Reshaping a nanobody loop against a HIRAN domain-containing protein

The starting design is a 126-residue nanobody that lays its third binding loop, CDR3, across the strands and nearby loops of a HIRAN domain-containing protein from Psychrosphaera. All structures and outcomes here come from computation, not from experiment.

Target sequence: MGTFFTKLVGVTHDCPNGTNRQRVIRKYVKAGQRVFLIREPENQFDPEAIAAWIVHKGFFKNTKYHIGYISSSISCDLSGEIDDGKRATAQVKNVTGGIGGQPFGVNIEVSTAFKK

Starting nanobody: EVQLLESGGGLVQAGDSLRLSCAASGRTSSIVDMGWFRQAPGKEREFVAAINWSSGSTYYADSVKGRFTISRDNAKNTVYLQMNSLKPEDTAIYYCAADDMSDPYYRGDEDFYTYWGQGTQVTVSS

The two are predicted to dock like this:
């Protein structure tokens, strides 16, 4: 069982609606919020990709937002561990930036647990 | 948006069977997984069963395997939970849930599901 911190990547990337990710982060992402780590084994550019999602809870519905990815330097090992059944949980440690035109960044805490 | 409406709850005796229904309406084409959770008085809500909408694959909590069966009717956008050999410990509010993603790791995690019904009470007396 281990815990580590990492900064999400792709939060400011030039994707089709990268400004939407920045808006979601500014509006909904806060310290302590759960981050769902979703494997993308069908990702043709990186089959080791691990997407980071949050869930914004509403009164009768929740909304999922894809806010970024785990860095490839981490996902290269972590993806195999998840595929082998290791539990990985995550939460937002803090949001950075947003002052003086700086883009928002998201640091997360990742915890892994024993297989079974 | 997706709305879920549970029905079929009630008061039954131990050993009886009961079938719950959950009808989905709205933007139902976005649904990938549907399932059932339950919450007994004073306890945390727990996973019961789930079904993948397109493949029909089913998943069950250990406590209900062999007694409960989840099924679907895609034409009616409805899932069913057939509950056989009911026990007093099955007494709970049963909630239908649905999500637009499927993930083997989060399938039993209530916080992952996007859409929820209001719940239907099942009471099993001895």
């Amino acid at each position: 069982m281990g815990t580590f911190f990492t900064k999400l990547v792709g939060v400011t990337h030039d994707c089709p609606n990268g400004t939407n990710r920045q808006r979601v982060i500014r509006k909904y992402v806060k310290a302590g919020q759960r981050v769902f780590l979703i494997r993308e084994p069908e990702n043709q550019f990186d089959p080791e990709a691990i997407a980071a999602w949050i869930v914004h809870k509403g009164f009768f519905k929740n909304t999922k937002y894809h806010i970024g990815y785990i860095s490839s330097s981490i996902s290269c090992d972590l993806s195999g561990e998840i595929d082998d059944g290791k539990r990985a949980t995550a939460q937002v440690k803090n949001v950075t930036g947003g002052i003086g035109g700086q883009p928002f960044g998201v640091n997360i805490e990742v915890s892994t647990a024993f297989k079974k | 948006e997706v709305q879920l409406l549970e029905s079929g709850g009630g008061l039954v005796q131990a050993g009886d069977s009961l079938r719950l229904s959950c009808a989905a309406s709205g933007r139902t084409s976005s649904i990938v997984d549907m399932g059932w959770f339950r919450q007994a008085p004073g306890k945390e809500r727990e996973f019961v069963a789930a079904i993948n909408w397109s493949s029909g694959s089913t998943y069950y909590a250990d406590s209900v395997k062999g007694r409960f069966t989840i099924s679907r009717d895609n034409a009616k956008n409805t899932v069913y939970l057939q509950m056989n050999s009911l026990k007093p410990e099955d007494t709970a509010i049963y909630y239908c849930a649905a999500d637009d993603m499927s993930d083997p790791y989060y399938r039993g995690d209530e916080d992952f599901y996007t859409y929820w019904g209001q719940g239907t009470q099942v009471t099993v007396s001895s």

Numbering runs sequentially along each chain, not by an antibody scheme. The binder's M101, Y106 and F112 cover a hydrophobic patch formed by the target's F36, I38 and W53. Around it, binder aspartates pair with the target's positively charged R34, K57 and K64, while binder E1, in the framework, meets target K61. This design is the current lead until a variant outscores it.

Trial 1 makes the changes Y106W/D111Q/F112Y. Binder Y106 and F112 both rest on target F36 and I38, and D111 forms salt bridges with target R34 and K57. The variant comes out far behind in the prediction. It has no reliable binding position. Lost charge or altered rings could be responsible, and this trial cannot separate them.

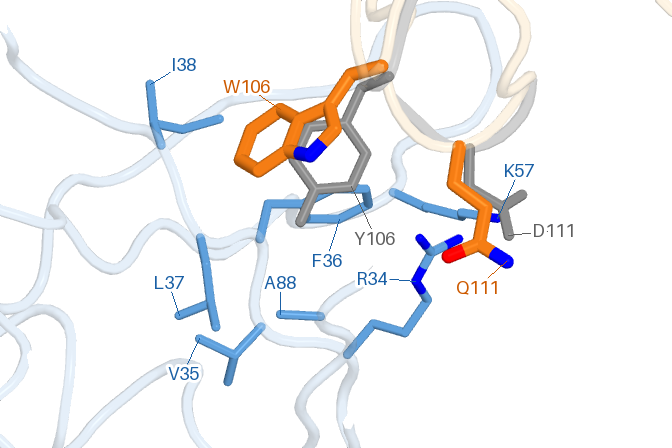
Y106W and D111Q, laid onto the starting pose near target F36, I38 and K57, with old side chains gray, new ones orange and target residues blue. The close-ups each come from a single predicted structure, whose polar contacts are dashed; the discussion ignores those that don't recur across predictions.

Trial 2 tries Y106N alone. Besides lying against target F36 and I38, the tyrosine hydrogen-bonds to the backbone of target L37. Binding is predicted to be much weaker, and the model cannot place the nanobody with confidence. Asparagine can form hydrogen bonds, but probably lacks the reach and broad surface of the ring.

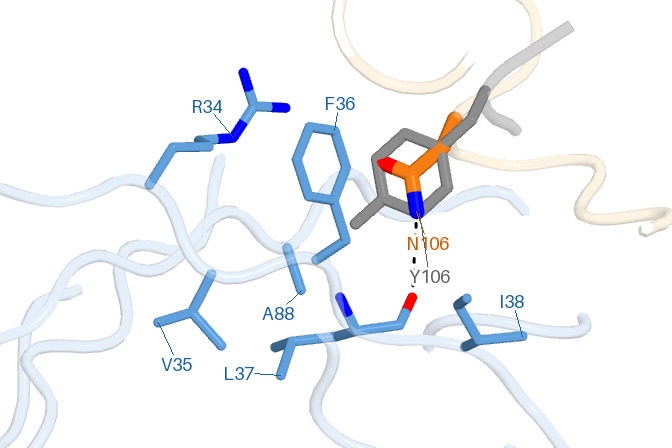
Y106N beside target F36, L37 and I38.

Trial 3 combines D103A/D109N/F112L. Binder D103 touches target I38, D109 pairs with target R34, and F112 sits against target F36, I38 and K64. The combination scores far below the current lead. With no trustworthy pose to inspect, the lost salt bridge and the smaller side chains are all plausible causes.

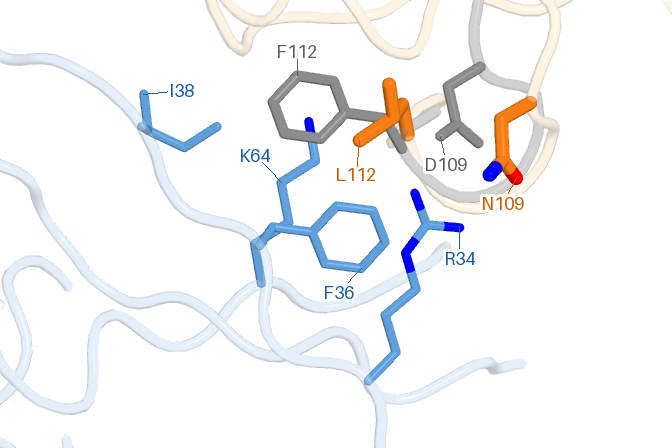
F112L and D109N with target R34, F36, I38 and K64.

Trial 4, Y106I, puts a branched aliphatic side chain in place of the tyrosine that meets target F36, L37 and I38. The change is predicted to be severely damaging, and no dependable complex emerges. Hydrophobicity alone seems insufficient here, since isoleucine offers neither a flat ring nor a side-chain hydrogen-bond donor.

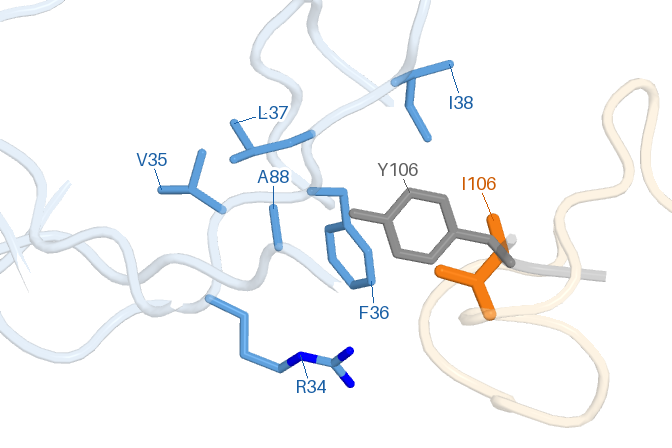
Y106I near target F36, L37 and I38.

Trial 5 tests Y106W by itself, again replacing the ring that covers target F36 and I38 and bonds to the L37 backbone. It is predicted to be tolerated, scoring about level with the current lead, which stays unchanged. Tryptophan reproduces both the packing and the hydrogen bond, suggesting that the site suits an aromatic ring bearing a donor. It also points to D111Q, F112Y or the combination as the trouble in trial 1.

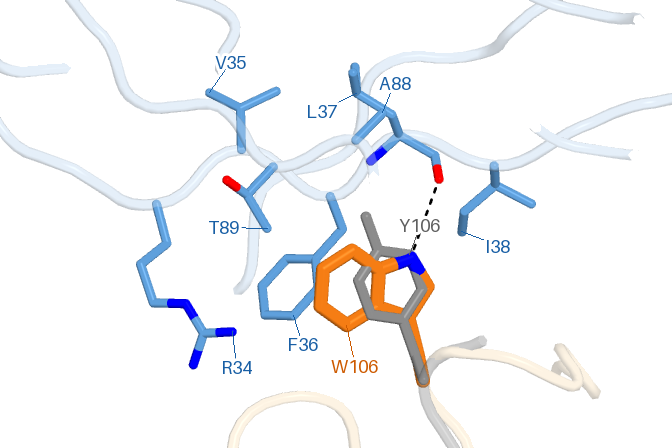
Y106W alongside target F36, L37 and I38.

Trial 6 introduces D109W/F112M/Y115W. Binder D109 pairs with target R34, F112 occupies the hydrophobic patch, and Y115 only grazes target K61. This variant is predicted to bind far worse, and its placement is uncertain. As in trial 3, the charge at 109 and the ring at 112 disappear together, so no single change can be blamed.

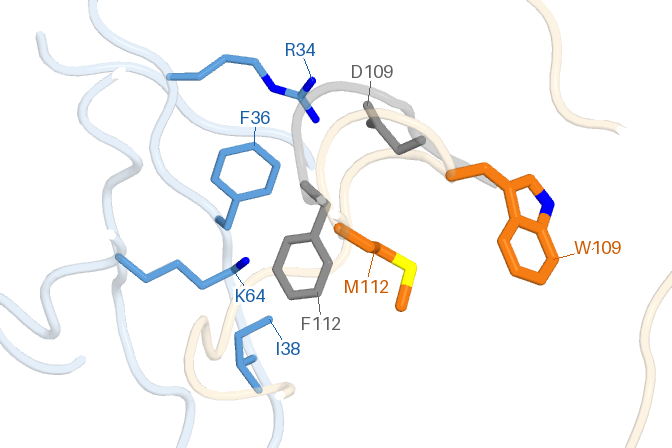
F112M and D109W, overlaid on the starting pose near target R34, F36, I38 and K64.

Trial 7 is Y106S, which keeps a hydroxyl where tyrosine reaches across target F36 and I38 to the L37 backbone. It scores far below the current lead and yields no convincing pose. Serine's hydroxyl probably lies too close to its own backbone to substitute, and there is no ring to cover the patch.

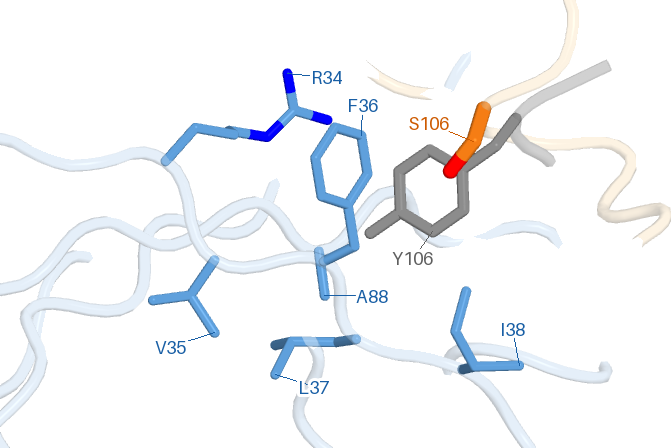
Y106S next to target F36, L37 and I38.

Trial 8, D111N, exchanges the aspartate bridging target R34 and K57 for a neutral residue of similar shape. The design is predicted to bind more weakly. Asparagine still leans on K57 and hydrogen-bonds to it, but the salt bridges are gone, which suggests that the charge itself matters.

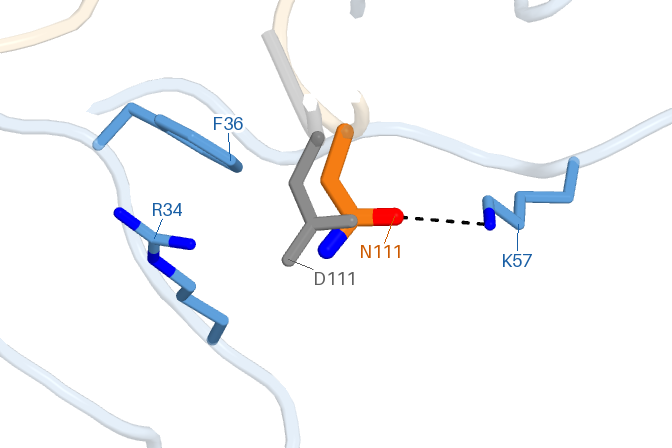
D111N with target R34, F36 and K57.

Trial 9 makes the changes Y105L/D111N/Y113F. Binder Y105 lies against target R87, D111 pairs with target R34 and K57, and the backbone of Y113 bonds to target N62. The set comes out behind in the prediction. Leucine merely brushes target L37, N111 behaves as before, and F113 keeps the backbone bond. D111N could account for the loss, leaving the effect of the others unclear.

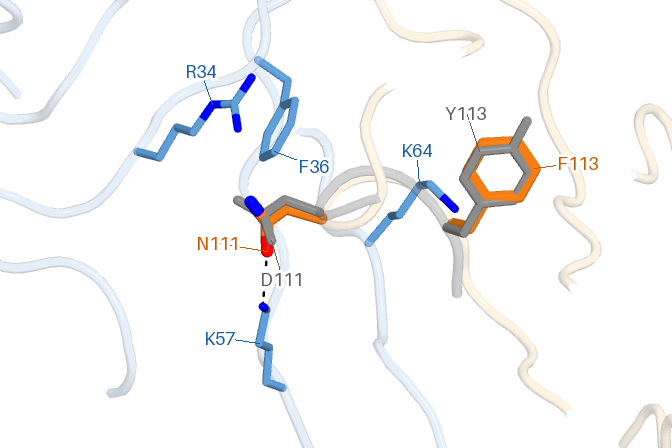
D111N and Y113F near target R34, K57 and K64.

Trial 10, F112W, enlarges the ring that rests on target F36, I38 and K64. The variant is predicted to bind much more tightly and becomes the current lead. Tryptophan keeps those contacts and the backbone hydrogen bond to K64, and also reaches target W53 and V55. The larger ring likely covers hydrophobic surface that phenylalanine leaves open.

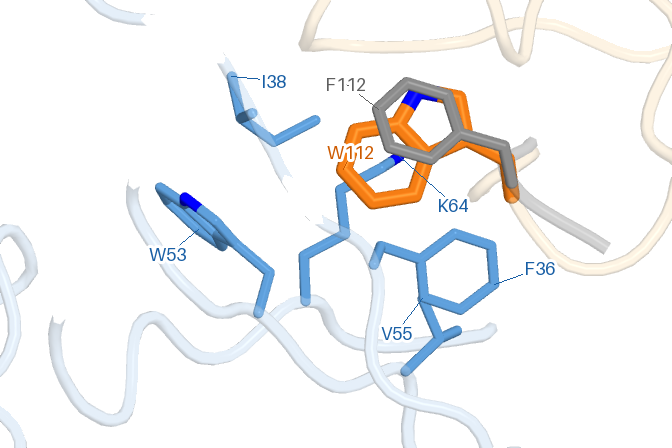
F112W among target F36, I38, W53, V55 and K64.

Trial 11 adds D111Q to the design now carrying W112, replacing the acidic partner of target R34 and K57. The prediction puts it far behind. Glutamine makes only a hydrogen bond to R34. Elsewhere, binder Y105 gains contact with target I82, but binder D100, M101 and W112 lose interactions with target K64, I38 and W53, respectively. The longer, neutral side chain may shift the loop as well as remove its charge pairing.

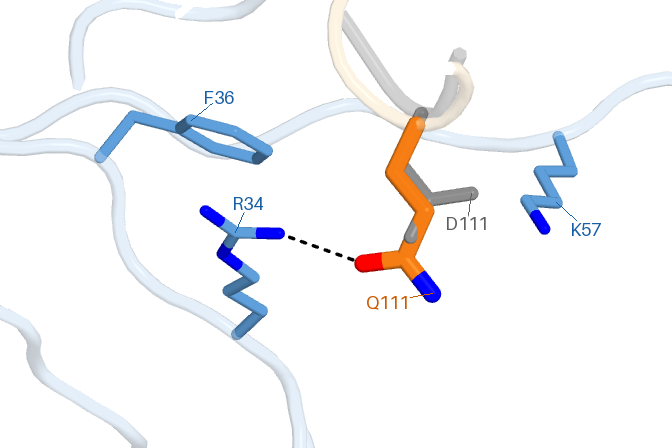
D111Q beside target R34, F36 and K57.

Trial 12, D109K, reverses the charge of a residue paired with target R34. This is predicted to be highly damaging, with no reliable arrangement of the two proteins. Repulsion between lysine and arginine is a likely reason.

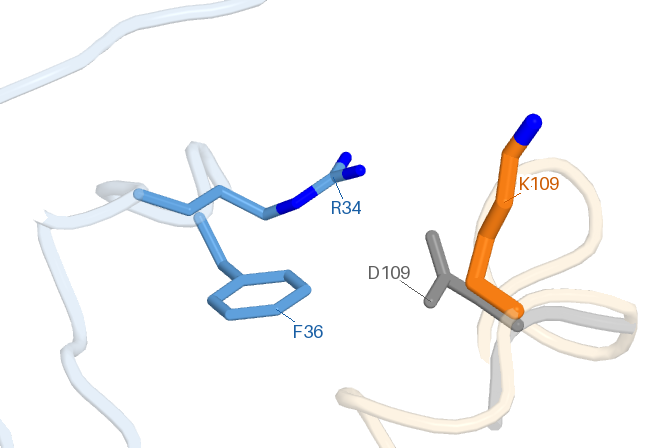
D109K near target R34 and F36.

Trial 13 brings in Y105Q/E110P/Y113W. Binder Y105 touches target R87, E110 has no consistent target contact, and Y113 bonds through its backbone to target N62. Together the changes are predicted to be advantageous, and they join W112 in the current lead. Q105 hydrogen-bonds to the backbone of target L37, P110 skims N62, W113 keeps its backbone bond, and binder T114 now rests on target K61. The new hydrogen bond may help, and proline may stiffen the loop, but no variant isolates either effect.

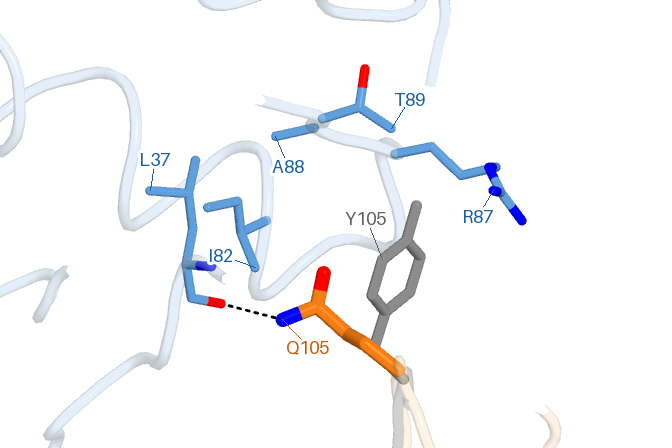
Y105Q with target L37, I82 and R87.

Trial 14 applies D99T/D100V/D111Y. Binder D99 and D100 form salt bridges with target K64, and D111 with target R34 and K57. The result scores far below the current lead. T99 hydrogen-bonds to K64, which V100 hardly reaches. Y111 lies against target F36, V55 and K57 and gains hydrogen bonds with V55 and N62. These new contacts apparently cannot repay the loss of so much negative charge facing a basic surface.

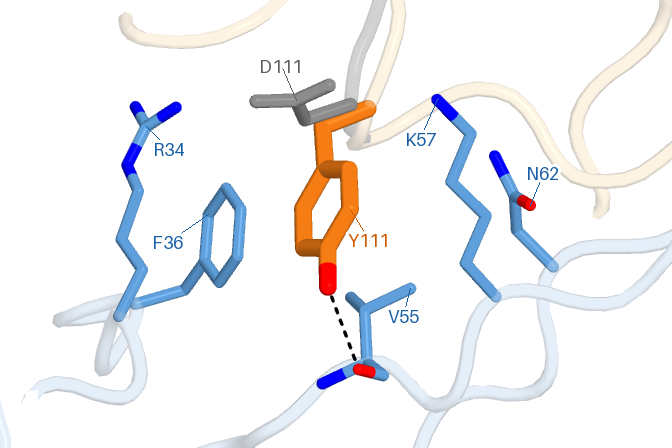
D111Y among target R34, F36, V55, K57 and N62.

Trial 15 tests D109W alone, replacing the aspartate paired with target R34. It is predicted to bind worse. Tryptophan settles against target R34 and T89, but this packing seems worth less than the salt bridge it replaces.

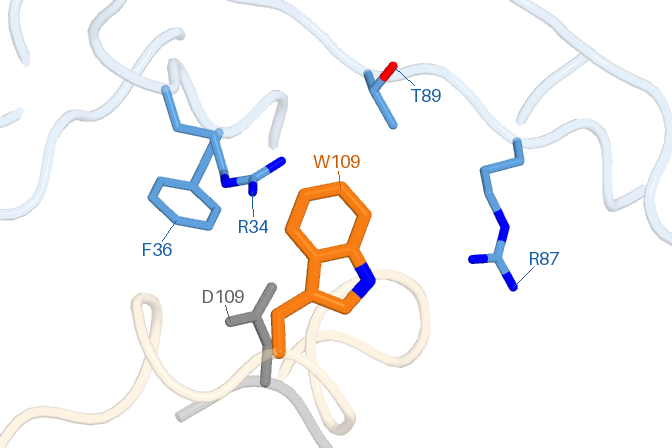
D109W beside target R34, F36, R87 and T89.

The best design overall is that of trial 13, carrying Y105Q/E110P/F112W/Y113W. It is predicted to bind far better than the start, with a confidently modelled interface.

Final nanobody: EVQLLESGGGLVQAGDSLRLSCAASGRTSSIVDMGWFRQAPGKEREFVAAINWSSGSTYYADSVKGRFTISRDNAKNTVYLQMNSLKPEDTAIYYCAADDMSDPQYRGDPDWWTYWGQGTQVTVSS

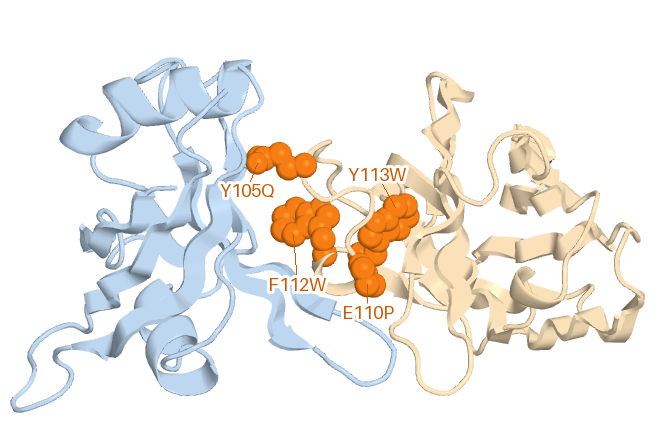
The whole final complex, with the target pale blue, the binder pale orange and side chains that differ from the start as orange spheres.

Against this target, the predictions favor an aromatic center with an acidic rim. Binder position 112 does best with tryptophan, which spans the target's F36, I38, W53 and V55. Position 106 calls for a ring that can also hydrogen-bond to the target's L37 backbone, either tyrosine or tryptophan. Aspartate is preferred at 109 and 111, facing target R34 and K57, and probably at 99 and 100, facing target K64, though those two are tested only within a group. Binder Q105, P110 and W113 are favored as a set. The changes to avoid, by these predictions, are small or aliphatic residues at 106 and any that neutralize or reverse the charges at 109 and 111, even when they bring extra packing.